The target is a polyketide cyclase/dehydrase from the Terrabacteria group.

Target sequence: MEAIAFESRHISTRIARPAADVYAYASNPANLPEWAEGLGDTIEEIDGQWVAESSPMGRVVVVFAPRNEFGVLDHDVTLPSGEVVHNPMRVIADDTGGCEVLFTLRRQPDMSDERFQRDADMVAGDLAALKRVMERA

Starting minibinder: KKVYSKEELAKNFQEYFKLAEENGDFVEDYDELADAIAEKFDIDLENEEQEELFEKYLRIFYRYYLSLKSRKQ

All structures and binding changes described here are computed predictions, and none has been checked by experiment.

The first mutant combines R63T, Y64F and L66I in the binder's third helix, and the predicted effect is negative. In the starting design, R63 makes a backbone hydrogen bond to target R115, L66 grazes that same arginine, and Y64 rests against the target's hydrophobic M57, L79 and V85. The mutant cannot be placed reliably on the target, and the loss cannot be pinned on any one swap. The starting sequence remains the working design.

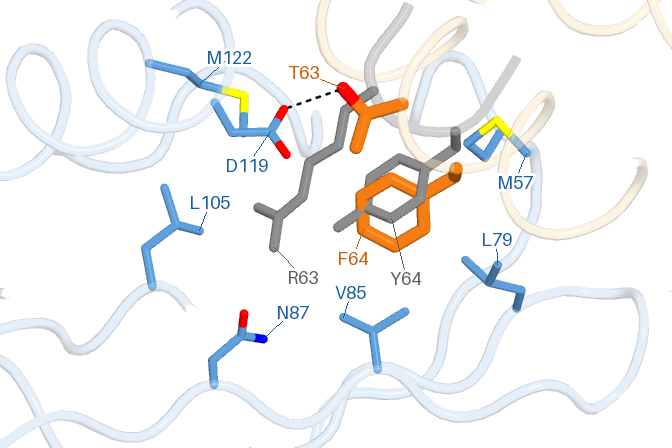
Y64F and R63T near target M57, L79, V85, N87, D119 and M122, with old side chains in gray, new ones in orange and target residues in blue. Only one of the repeated predictions is pictured each time, with dashes for its possible hydrogen bonds; only those that persist from model to model count as bonds in the text.

Y30Q, in the second helix, has a strongly negative predicted effect. The tyrosine lies against target R118, whereas the glutamine version finds no convincing binding position. An aromatic ring offers arginine a broad, electron-rich face, which glutamine probably cannot replace. Y30 stays.

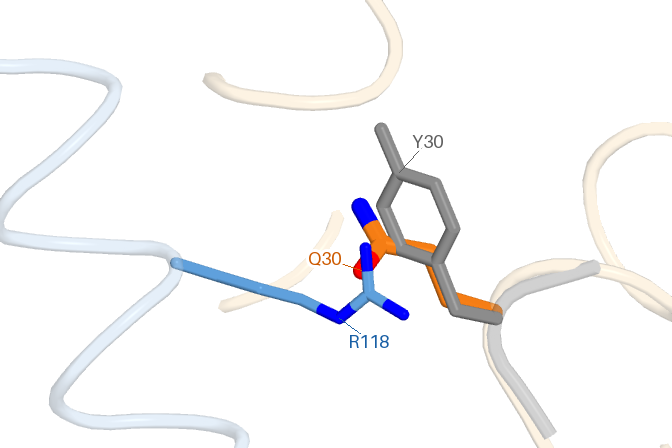
Y30Q beside target R118, with the mutant overlaid on the earlier design's pose.

Next come A10Q in the first helix and Y57E in the third, with a negative predicted effect. Binder A10 sits at the edge of the target's S54–P56 loop segment, and Y57 leans on its P56. The mutant's placement is uncertain. Glutamine may crowd the loop, or glutamate may be a poor partner for proline's nonpolar ring. Neither swap is kept.

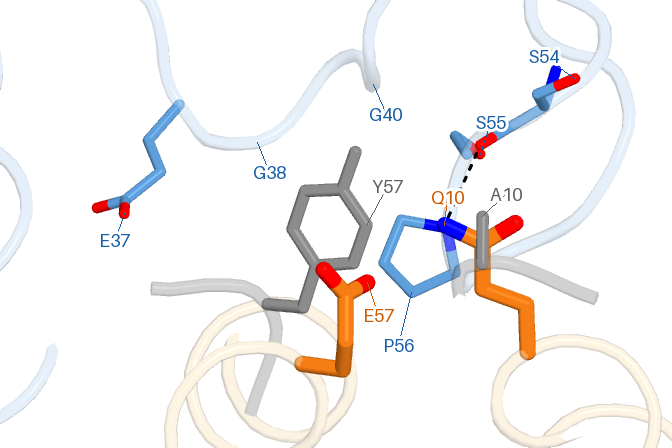
A10Q and Y57E with target E37, G38, G40, S54, S55 and P56.

For F13Y, in the first helix, the prediction is negative. F13 also touches target P56, and adding a single hydroxyl leaves the complex without a dependable model. One possibility is that this spot has no room or hydrogen-bond partner for a polar group. The working design keeps phenylalanine.

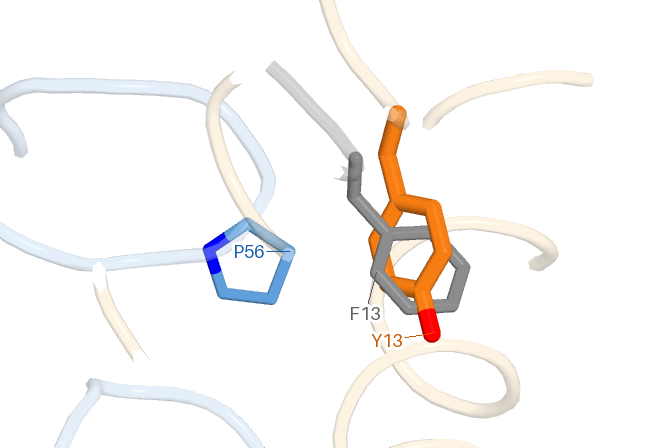
F13Y next to target P56.

S70D, near the end of the third helix, is predicted to be roughly neutral. Neither serine nor aspartate holds a consistent contact with the target. Elsewhere, binder K56 gains a salt bridge to target E37, while binder I60 loses touch with target P56. The swap is not carried forward.

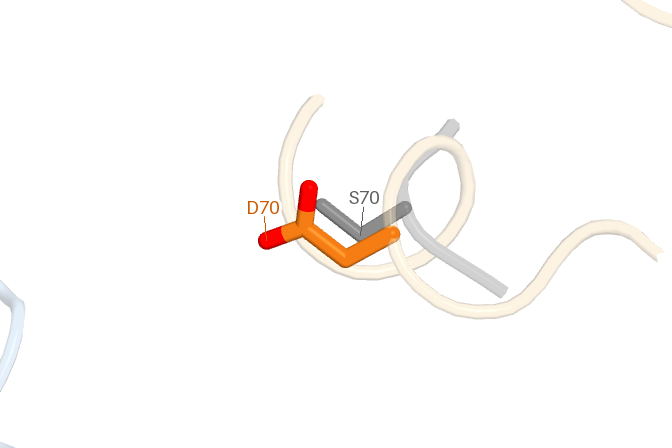
S70D, with no target residue close enough to draw.

The third-helix swap K56R leaves predicted binding about the same. Arginine keeps lysine's contact with target E37 and adds a salt bridge to it. Binder R59 also settles against target M122, but binder R71 loses its packing with target E83. These changes may offset each other, and K56 stays.

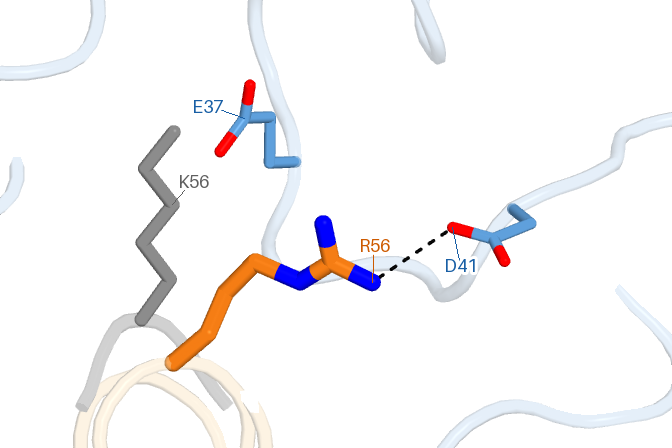
K56R with target E37 and D41.

Pairing R59K with L66M, both in the third helix, gives a positive predicted effect. Position 59 only skims target M122 before and after. At position 66, leucine's glancing contact with target R115 becomes closer packing plus a backbone hydrogen bond. Binder E21 and I60 also pick up target S81 and L39, respectively. Flexible methionine may fit better along the arginine's long side chain, though neither swap is tested alone. Both enter the working design.

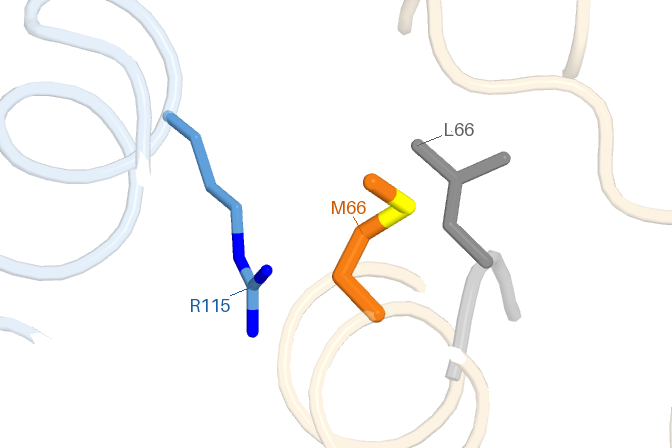
L66M beside target R115.

With Y62V, in the third helix, the predicted effect is strongly negative. Tyrosine lies against target R115 and R118, and the shorter valine hardly reaches either. Binder F61 gains a contact with target M57, but binder Q14 and E21 lose theirs with target P56 and S81. The ring seems to help seat the binder against the target's helix, so it is retained.

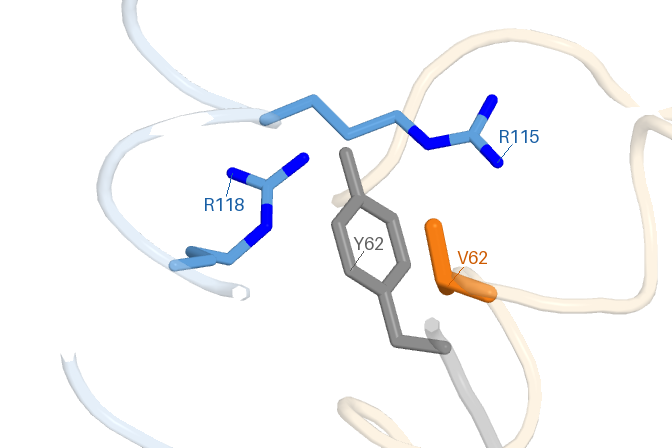
Y62V with target R115 and R118.

The predicted effect of Q14R, in the first helix, is negative. Q14 hydrogen-bonds to the backbone of target S55 and P56 and nestles against P56 and G58. Arginine bonds to the P56 backbone and touches M57 instead, and the binder shifts. Despite some new contacts, binder K6, F13 and F17 come away from target D41, P56 and M57, and binder E21 ends up near the like-charged target E83. Arginine may simply be too long for this loop, and Q14 stays.

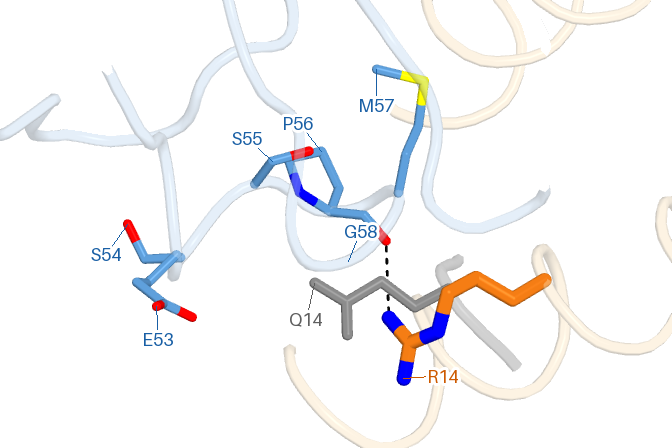
Q14R along the target loop from E53 to G58.

S70D is now tried on the working design that carries K59 and M66, and the predicted effect is positive. Here S70 already hydrogen-bonds to target R115, and aspartate turns that into a salt bridge, apparently outweighing the new proximity of binder K69 to the same positive charge. Earlier, position 70 had no partner, which suggests that a charge helps only once its counterpart is within reach. D70 is adopted.

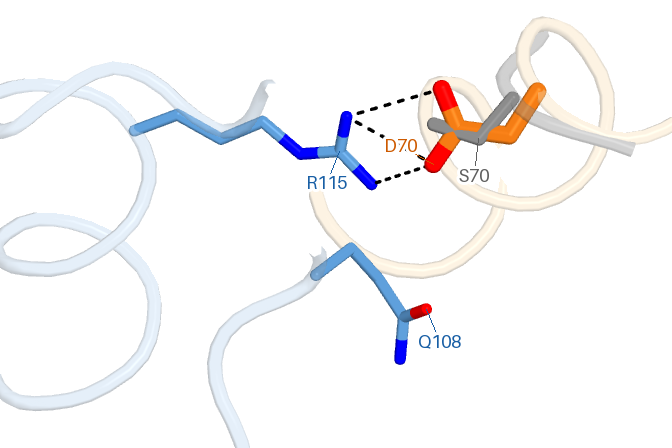
S70D with target Q108 and R115.

Y62G has a strongly negative predicted effect. It removes the ring that meets target R115 and R118, and no trustworthy binding arrangement emerges. Glycine can also destabilize a helix, but the similar result with valine points to the missing large side chain as a shared cause. The swap is dropped.

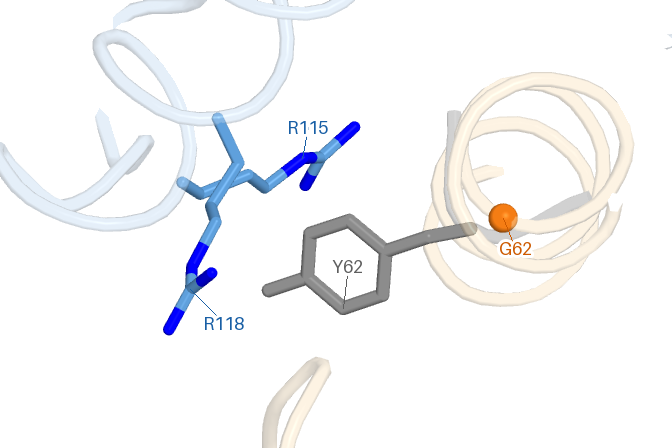
Y62G near target R115 and R118, with the mutant overlaid on the earlier design's pose.

K72R, at the tip of the third helix, makes essentially no predicted difference. Both side chains are positively charged and neither engages the target consistently, so the working design is unchanged.

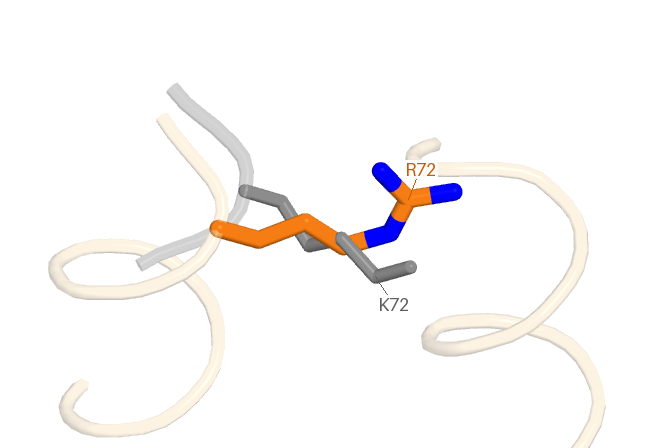
K72R, with no target residue near enough to show.

The next mutant carries F17W in the first helix with I60Y and L68V in the third, and its predicted effect is positive. W17 keeps phenylalanine's contact with target M57. Y60 retains isoleucine's contacts with target G38, L39 and M57, extends to A36, M122 and D126, and hydrogen-bonds to that aspartate. V68 sits against target E83, which leucine only brushed.

Elsewhere, binder A10 and Y57 gain contacts with target P56 and G40, while binder Q14 gives up hydrogen bonds to target E53 and P56, and binder E21 leaves target S81. Y60 is a tempting explanation, with a ring for the nonpolar surface and a hydroxyl for the acid, but its share is not isolated. All three swaps are carried forward.

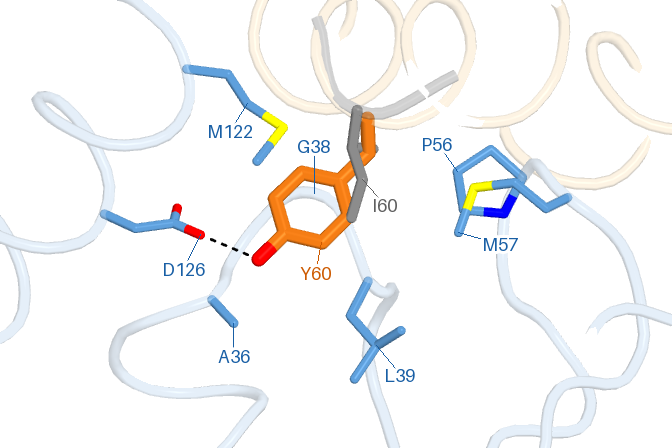
I60Y among target A36, G38, L39, P56, M57, M122 and D126.

On this new background, K72R is predicted to be about neutral. The arginine now forms a salt bridge with target E83, where lysine had no regular partner. The contacts do not explain why this brings no benefit, and K72 stays.

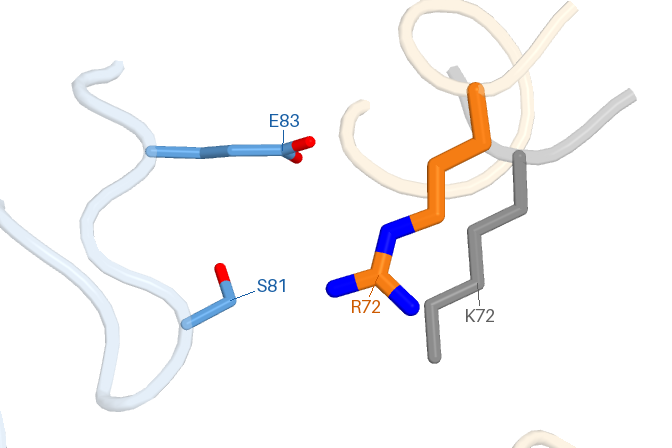
K72R with target S81 and E83.

For S67I, in the third helix, the predicted effect is positive. Serine's hydrogen bond to target E83 gives way to isoleucine's contact with V85, on a target strand. Binder Y64 gains a hydrogen bond to target N87, and binder D29 is no longer close to the like-charged target E114, although binder Q14 slips off target P56. Covering a hydrophobic valine is plausibly worth more than a hydrogen bond that water could also supply. I67 joins the working design.

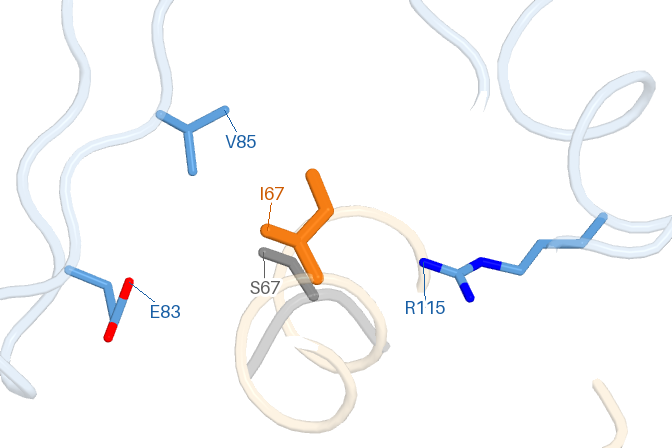
S67I with target E83, V85 and R115.

Combining F13Y in the first helix with Y57L and Y62R in the third gives a strongly negative prediction. Y13 still meets target P56, and L57 keeps target G38 and P56 but loses G40. At position 62, a ring against target R115 becomes a positive charge near target R118. Binder Y30 gains contacts with target R115 and D119, while binder R71 loses its packing with target E83. Charge repulsion is a likely contributor, but F13Y was unfavorable alone earlier, so the blame may be shared. None is kept.

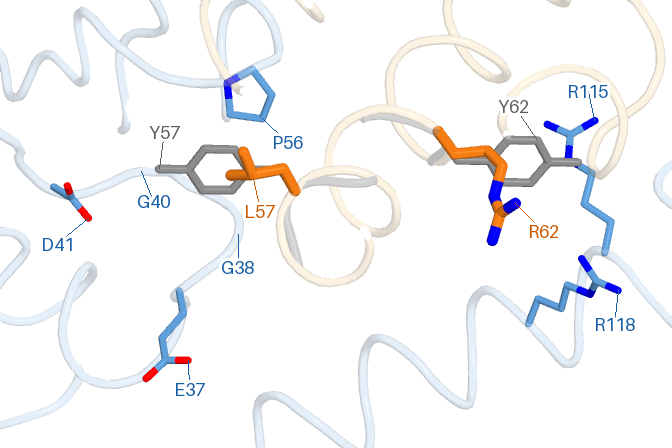
Y57L and Y62R with target G38, G40, P56, R115 and R118.

Y57T, in the third helix, has a negative predicted effect. Tyrosine spans two target loops, touching G38 and G40 in one and P56 in the other, while threonine reaches only P56. New contacts from binder K6 to target G40 and from binder Q14 to target P56 apparently cannot make up for that lost reach. Y57 stays.

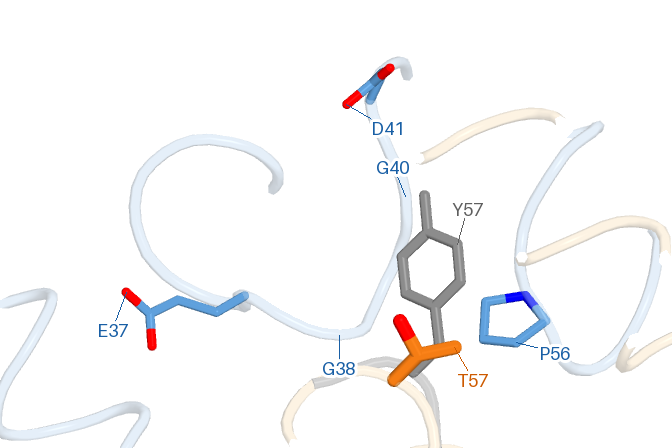
Y57T with target E37, G38, G40, D41 and P56.

The best design overall carries F17W, R59K, I60Y, L66M, S67I, L68V and S70D. Its predicted binding is far better than the start's, and its interface is modelled with confidence.

Final sequence: KKVYSKEELAKNFQEYWKLAEENGDFVEDYDELADAIAEKFDIDLENEEQEELFEKYLKYFYRYYMIVKDRKQ

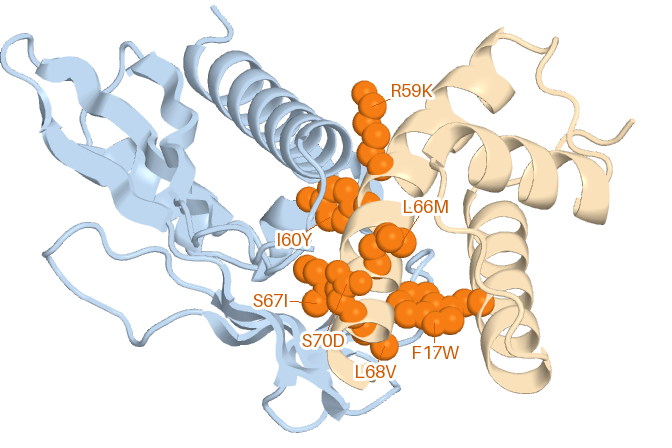
The final complex, with the target in pale blue, the binder in pale orange and side chains that differ from the start as orange spheres.

Against this target, the predictions favor a binder whose third helix carries most of the interface, with aromatic side chains covering the loops around target G38 and P56. That means phenylalanine at binder position 13 and tyrosine at 57, with glutamine at 14 bonding to the loop backbone. Y60, favored as part of a group with W17 and V68, adds reach to target D126. Along the target's strands, binder Y64 and I67 cover hydrophobic V85, and binder R71 pairs with target E83.

At the target's R115 and R118, the predictions favor tyrosines at binder positions 30 and 62, methionine at 66 (tested together with K59), and aspartate at 70 once it can reach R115. They disfavor shrinking the tyrosines at 30, 57 and 62, adding a hydroxyl at 13, placing arginine at 14 and, probably, pointing a positive charge from 62 toward the target's arginines.